Shaping a nanobody against a DUF2190 family protein

The target is a DUF2190 family protein, or possibly one domain of it: MPERRITVAKNYVEDGKTIEIVATTSLKSGDLVQVGDMFAVAVTDIAAGSAGTGIAEGVFSIPKLTTEDIAVGKKVYLKDNVVQTDATGSLPYVGVVWAPAANGDETVPVKING

The starting binder is a nanobody of 114 residues: QVQLVESGGGLVQVGGSLRLSCVVSGSGDTAGILGWYRQAPGKRREMVADILVEGRTNYAGSVKGRFTISRDNAKKTSYLQMNNVKPEDTGVYYCRLLSGSRYWGQGTQVTVSS

A model of the two together, with the target as the first chain:
Amino acid sequence: MPERRITVAKNYVEDGKTIEIVATTSLKSGDLVQVGDMFAVAVTDIAAGSAGTGIAEGVFSIPKLTTEDIAVGKKVYLKDNVVQTDATGSLPYVGVVWAPAANGDETVPVKING
Amino acid sequence: QVQLVESGGGLVQVGGSLRLSCVVSGSGDTAGILGWYRQAPGKRREMVADILVEGRTNYAGSVKGRFTISRDNAKKTSYLQMNNVKPEDTGVYYCRLLSGSRYWGQGTQVTVSS
Repeated sequence: MPERRITVAKNYVEDGKTIEIVATTSLKSGDLVQVGDMFAVAVTDIAAGSAGTGIAEGVFSIPKLTTEDIAVGKKVYLKDNVVQTDATGSLPYVGVVWAPAANGDETVPVKING
Repeated sequence: QVQLVESGGGLVQVGGSLRLSCVVSGSGDTAGILGWYRQAPGKRREMVADILVEGRTNYAGSVKGRFTISRDNAKKTSYLQMNNVKPEDTGVYYCRLLSGSRYWGQGTQVTVSS
């Protein structure tokens, strides 16, 4: 079995690709979960009150404000469980757009925490 | 688990009126963009109307002025008031929620008879 290899930095902990999340309400695999100032995507279904694994990097298809055209590289923020480019009201930062989305599209690929 | 349940479909005379309802149930925050789509036989599902949490609406050109979408956030309910219906309004009407993910109802049949 492959063993964990220690890097040169003595303060190294881990690669930072996943994080433990605790579900306050039931979560389904693929749900976007806010963790402080960042986001994670639930790997599996997680019952309310239970802990599970969230993916803290990568590109995910996220619901967007349907009327917006969004170019690659734009920052997006969460409002009412969809993303938009307008941050007004100190909205949580979700990530950067990885491929364009047009007016009428319901989702957009987002590199979370990017 | 988020569920969307449509009601109010049925047979309606040309020029008549019908009101559709969609109740959103489930755990957690279900705020998001509510909408109505329809599918006629042999055609693709098309957007009819949607409504943001704060009440801003968008309509397909074919229904503008005849249909009105509304929402009651306390009841987690979307309504579609269909007035002056035409034969081309016949189809299955689906409720849709964009809220972290995209959710669909099972659909309700509307049949416009002459």

The site includes the target's loop residues L65, T66, D80, N81 and E106, along with V82 on a strand. All three of the nanobody's binding loops, CDR1, CDR2 and CDR3, reach it. Numbering runs sequentially along each chain and follows no antibody scheme.

Every structure and every verdict on binding here is computed, not measured. Each step edits the parent, meaning the best design so far. Edited residues are always the binder's, and the residues they touch are the target's.

In CDR1, I33 rests against the target's L65 and V82. Is I33→M predicted to improve on the parent? No, it is a large step backward, and the variant cannot be placed reliably on the target. Methionine is also hydrophobic, but it is longer and more flexible, which suggests that this patch depends on isoleucine's particular shape.

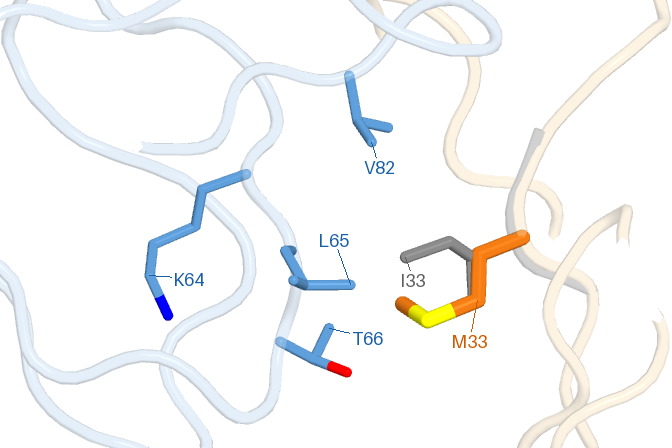
I33→M overlaid on the parent's pose near K64, L65, T66 and V82, with the old side chain gray, the new one orange and target residues blue. Only one of the repeated predictions is pictured each time, with dashes for its possible hydrogen bonds; the text counts only contacts that most of the models share.

Besides I33's contact with L65 and V82, G28 in CDR1 grazes T25 and N58 in CDR2 grazes T67. What does G28→N + I33→V + N58→S do to predicted binding? It weakens it greatly, leaving no dependable pose. Valine may be too short to fill isoleucine's place, though either companion edit could be responsible.

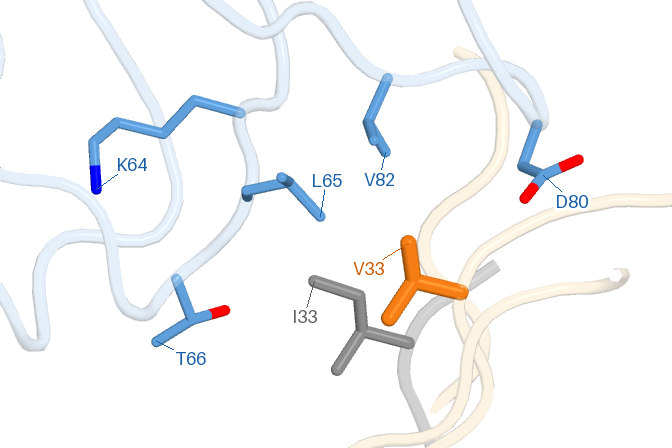
I33→V beside the target's K64, L65, T66, D80 and V82.

S27 in CDR1 brushes S26, and G100 in CDR3 makes a backbone-to-backbone hydrogen bond with N81. With S27→N + G100→L, is the binder expected to become less sticky? No, it becomes stickier, and this variant is the new parent. N27 only skims T25 and S26, while L100 keeps the backbone bond and lays its side chain against N81. The binder's L98 also gains contact with P63 and V82, and its R102 with T107. A snugger CDR3 is the likely reason, although neither edit is tried alone.

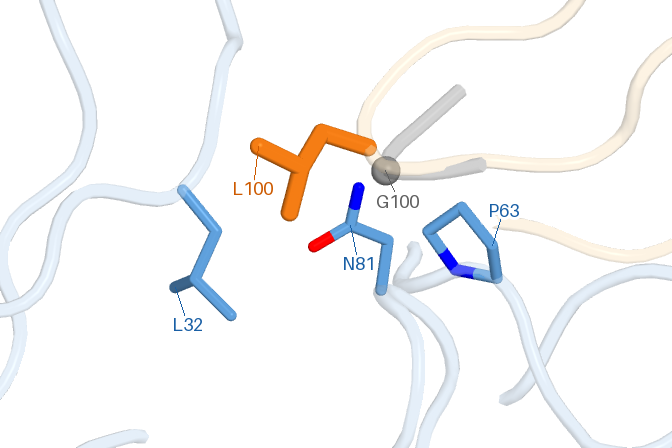
G100→L with the target's L32, P63 and N81.

N27 has only that light touch on T25 and S26. Does N27→I make a better binder in the model? No, a worse one. I27 finds no lasting contact, and hydrogen bonds disappear from the binder's Q1 to S26 and from its D29 and A31 to N81. A branched, hydrophobic residue at this polar edge may disturb how CDR1 sits.

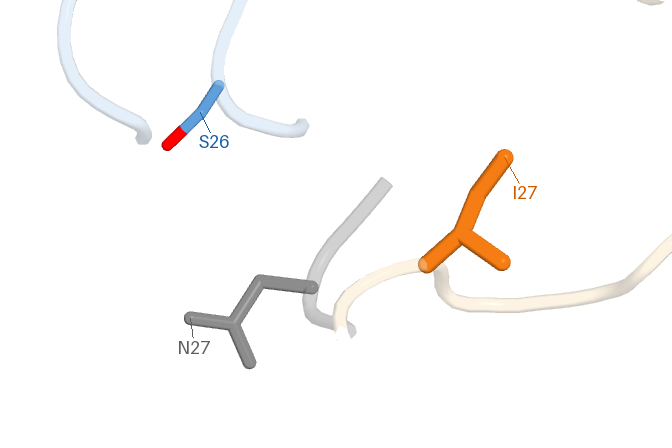
N27→I near the target's S26.

G32 in CDR1 lies lightly against D80, as R56 in CDR2 does against L65. What is G32→Y + R56→M predicted to do to binding? It weakens it sharply, and no convincing complex emerges. A tyrosine ring may not fit where glycine approaches the target's loop, but the loss of arginine could matter too.

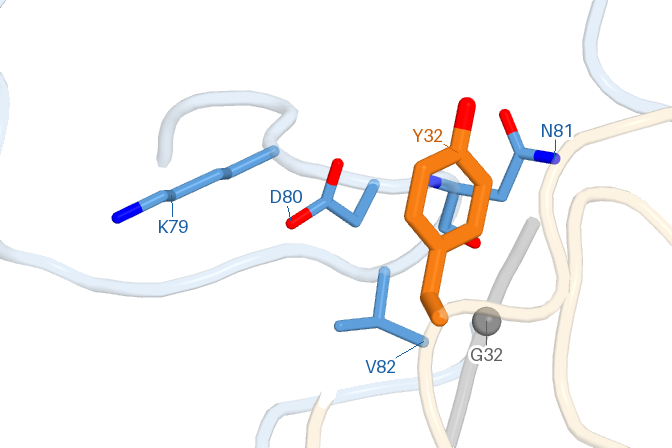
G32→Y overlaid on the parent's pose by the target's K79, D80, N81 and V82.

G32 still sits by D80, and S101 in CDR3 hydrogen-bonds to the target's D31. Does G32→F + S101→L leave the modelled binder less sticky? Yes, far less, with no trustworthy pose. Both edits replace a small residue with a bulky one, and leucine cannot make serine's side-chain bond, so crowding or a lost polar contact could be the cause.

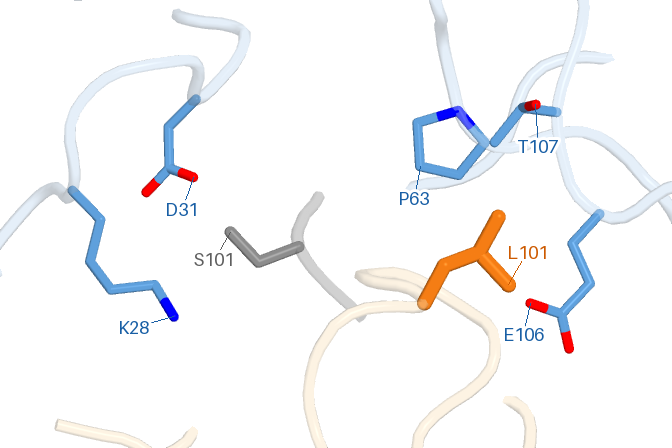
S101→L overlaid on the parent's pose among the target's K28, D31, P63, E106 and T107.

N27 skims T25 and S26, the backbone of A31 in CDR1 bonds to N81, and R102 in CDR3 leans on T107. Is N27→S + A31→S + R102→D a predicted improvement? No, it is a major setback, and the binder's placement becomes uncertain. The charge reversal is a plausible cause, since R102 forms a salt bridge with E106 in the starting design, but this step cannot separate the edits.

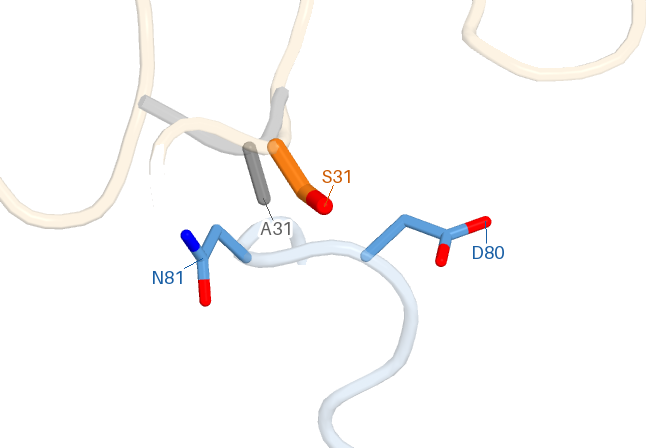
A31→S next to the target's D80 and N81.

L100 holds N81 through both backbone and side chain, and S101 bonds to the target's D31. How does L100→I + S101→I affect computed binding? It weakens it greatly. I100 keeps the backbone bond and touches the target's L32, L78 and N81, while I101 presses against D31. The binder's Q1 loses S26 and its R102 loses T107, though new hydrogen bonds form elsewhere. The contacts do not clearly explain so large a drop; covering an acidic group with a hydrophobic side chain may be part of it.

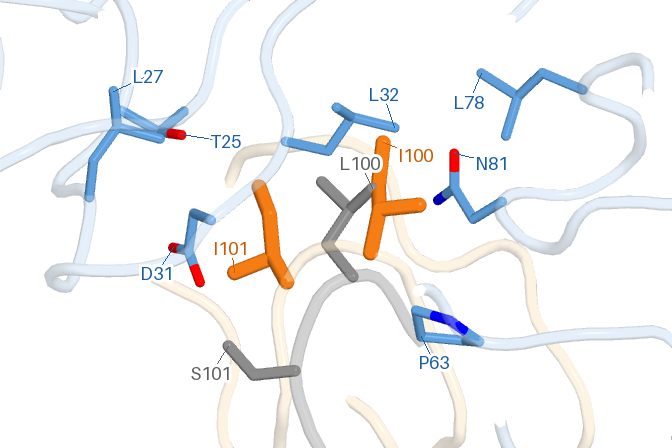
L100→I + S101→I among the target's T25, L27, D31, L32, P63, L78 and N81.

R102 lies against T107, next to the acidic E106. With R102→D alone, is the binder predicted to be less sticky? Yes, much less. D102 makes no consistent contact, and the binder's Q1 and L98 let go of S26 and V82, although its G32 gains a backbone bond to D80. Aspartate is probably too short to cover T107 and may be repelled by E106.

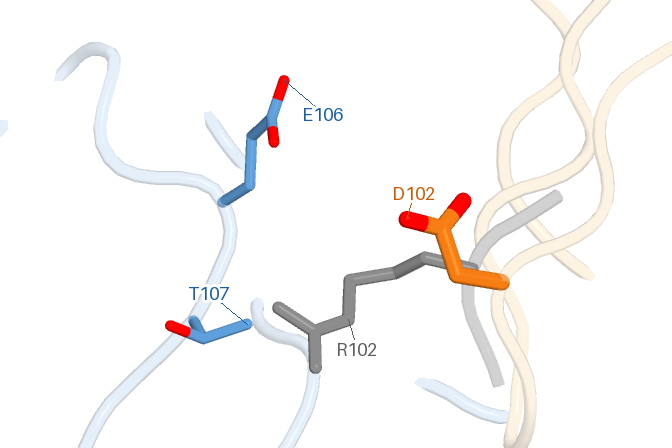
R102→D beside the target's E106 and T107.

E54 in CDR2 sits close to the similarly charged D80, while S99 and S101 in CDR3 hydrogen-bond to N81 and D31 respectively. Is E54→D + S99→A + S101→G expected to beat the parent? No, it falls behind. D54 and G101 have no persistent contacts, A99 touches N81 without bonding to it, and the binder's Q1 and L98 again lose S26 and V82. Giving up the serines' hydrogen bonds may outweigh any relief from charge repulsion, though the cost cannot be assigned to one edit.

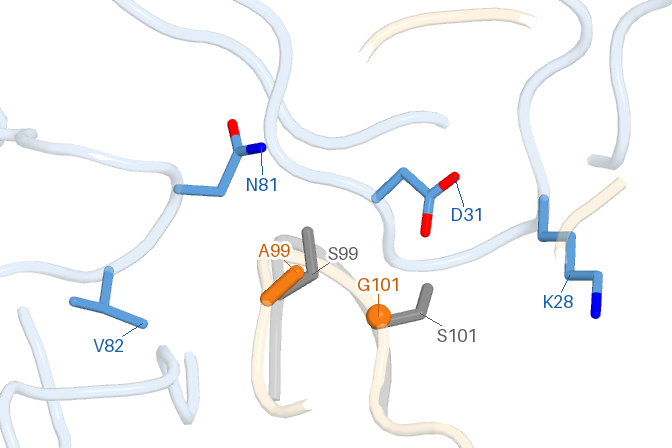
S99→A + S101→G with the target's K28, D31, N81 and V82.

A31 bonds to N81 through its backbone, N58 now rests on T67, and S101 bonds to the target's D31. What does A31→G + N58→T + S101→G do to predicted binding? It strengthens it, and the variant becomes the parent. The new residues make only faint contacts: G31 with D80 and N81, T58 with T67, and G101 with D31 and P63. The binder's L98 and R102 lose some packing, but its I33 reaches T66, and its L100 gains contact with L78 and a backbone bond to the target's L32. The glycines may let the loops settle closer. S101→G appears in both a loss and a gain, so its own effect is unresolved.

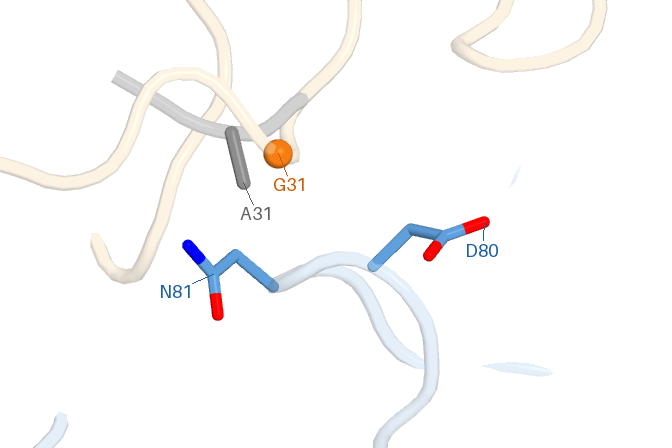
A31→G near the target's D80 and N81.

In this parent, R102 forms a salt bridge with E106. Does R102→I make the binder less sticky in the prediction? No, it makes it stickier, and the edit is carried forward. I102 gives up the bridge and nestles against T107. Set beside the aspartate result, this suggests that the position needs no positive charge and benefits from nonpolar contact with threonine.

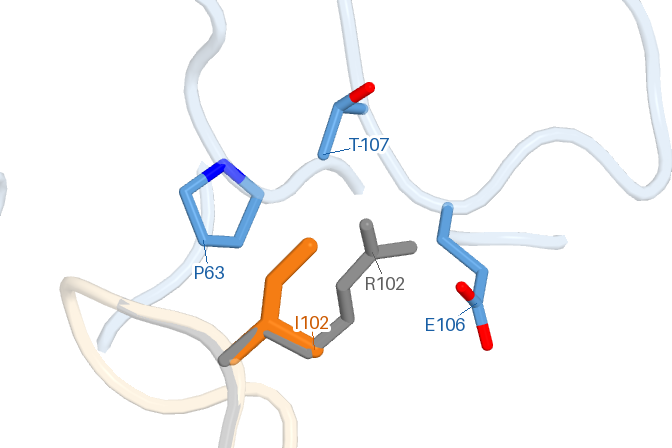
R102→I alongside the target's P63, E106 and T107.

G32 now shares a backbone hydrogen bond with D80, R56 bonds to T67, and L98 in CDR3 lies against E106. Is G32→V + R56→Y + L98→K a modelled improvement? No, it is a big step backward, with no credible pose. Lysine might in principle pair with E106, but the edits disturb contacts in every binding loop, and any of them could be the cause.

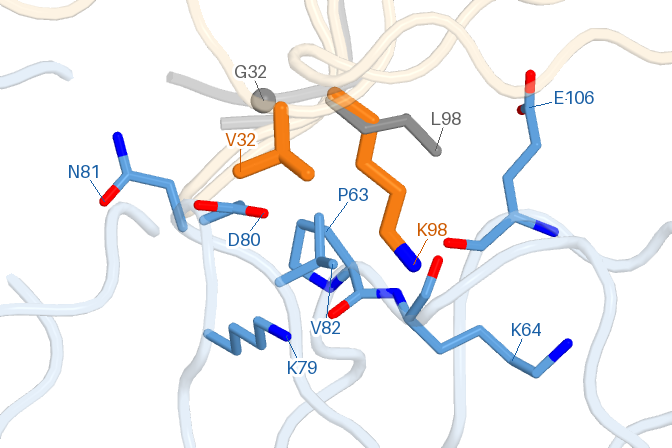
L98→K + G32→V overlaid on the parent's pose near the target's P63, K64, D80, N81, V82 and E106.

I33 fits against L65, T66 and V82, while G101 just brushes D31 and P63. What is I33→F + G101→F expected to do to binding? It weakens it severely, and the model cannot settle on a complex. One or both rings probably need more room than the interface offers.

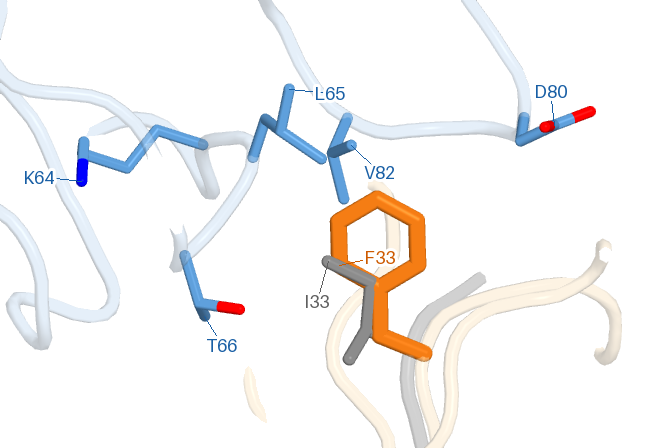
I33→F overlaid on the parent's pose by the target's K64, L65, T66, D80 and V82.

G28 grazes T25, and G32 has its backbone bond to D80. With G28→D + G32→S, does predicted stickiness fall? Yes, by a lot. D28 skims N81 and S32 still bonds to the backbone of D80, but the binder's D29 loses its bond to N81, while its N27 and Y37 gain packing against T25 and E106. CDR1 may need the backbone shapes that glycine allows at one or both positions.

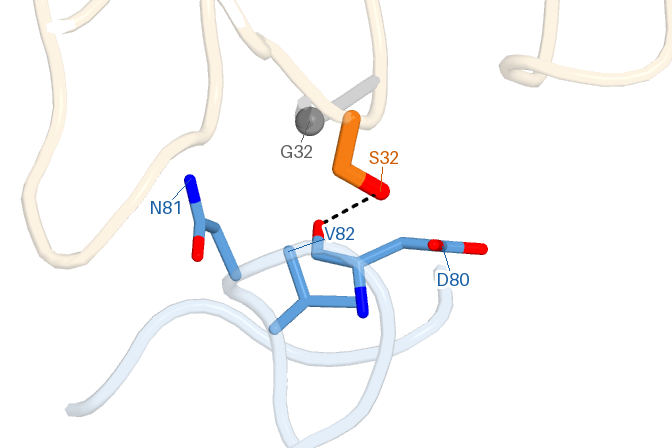
G32→S beside the target's D80, N81 and V82.

L100 makes backbone bonds to the target's L32 and N81, and its side chain nestles among L32, L78 and N81. Is L100→E predicted to be an improvement? No, it is far worse, and no reliable pose remains. Putting a charge against those leucines would likely cost glutamate its surrounding water with little in return.

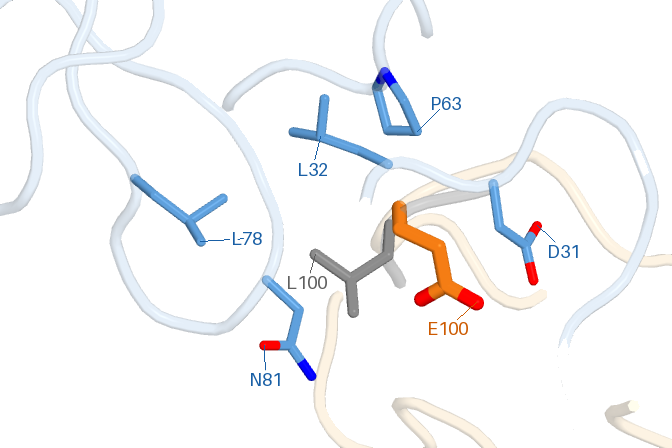
L100→E overlaid on the parent's pose among the target's D31, L32, P63, L78 and N81.

The best design carries S27→N + A31→G + N58→T + G100→L + S101→G + R102→I. It has a confidently modelled interface and is predicted to bind far better than the start: QVQLVESGGGLVQVGGSLRLSCVVSGNGDTGGILGWYRQAPGKRREMVADILVEGRTTYAGSVKGRFTISRDNAKKTSYLQMNNVKPEDTGVYYCRLLSLGIYWGQGTQVTVSS

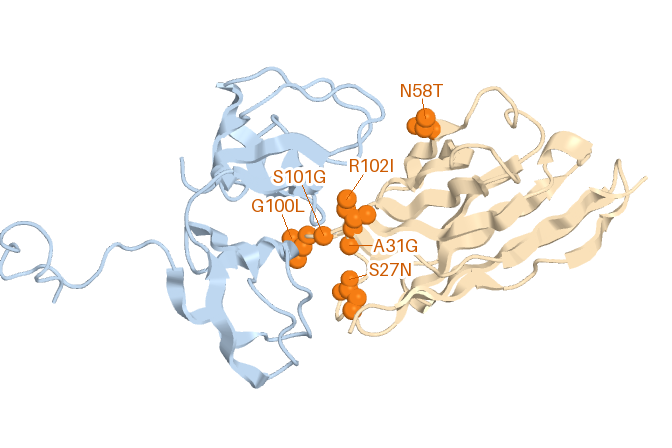
The final complex, with the target pale blue, the binder pale orange and side chains that differ from the start as orange spheres.

What does this target want from a binder? The predictions favor well-fitted aliphatic side chains: isoleucine at binder position 33 against L65, T66 and V82, leucine at 100 against L32, L78 and N81, and isoleucine at 102 against T107. Around these, the best design keeps a polar network. Its D29, S99 and L100 backbone bond to the target's N81, its D50 and R56 to T66 and T67, and its Y37 and R96 engage E106, though none of these bonds is tested in isolation.

The predictions also lean toward glycine at binder positions 28 and 32 and a small residue at 101, with the caution that those positions only change alongside others. The clearest things to avoid, each shown by a single edit, are methionine at 33, isoleucine at 27, and an acidic side chain at 100 or 102.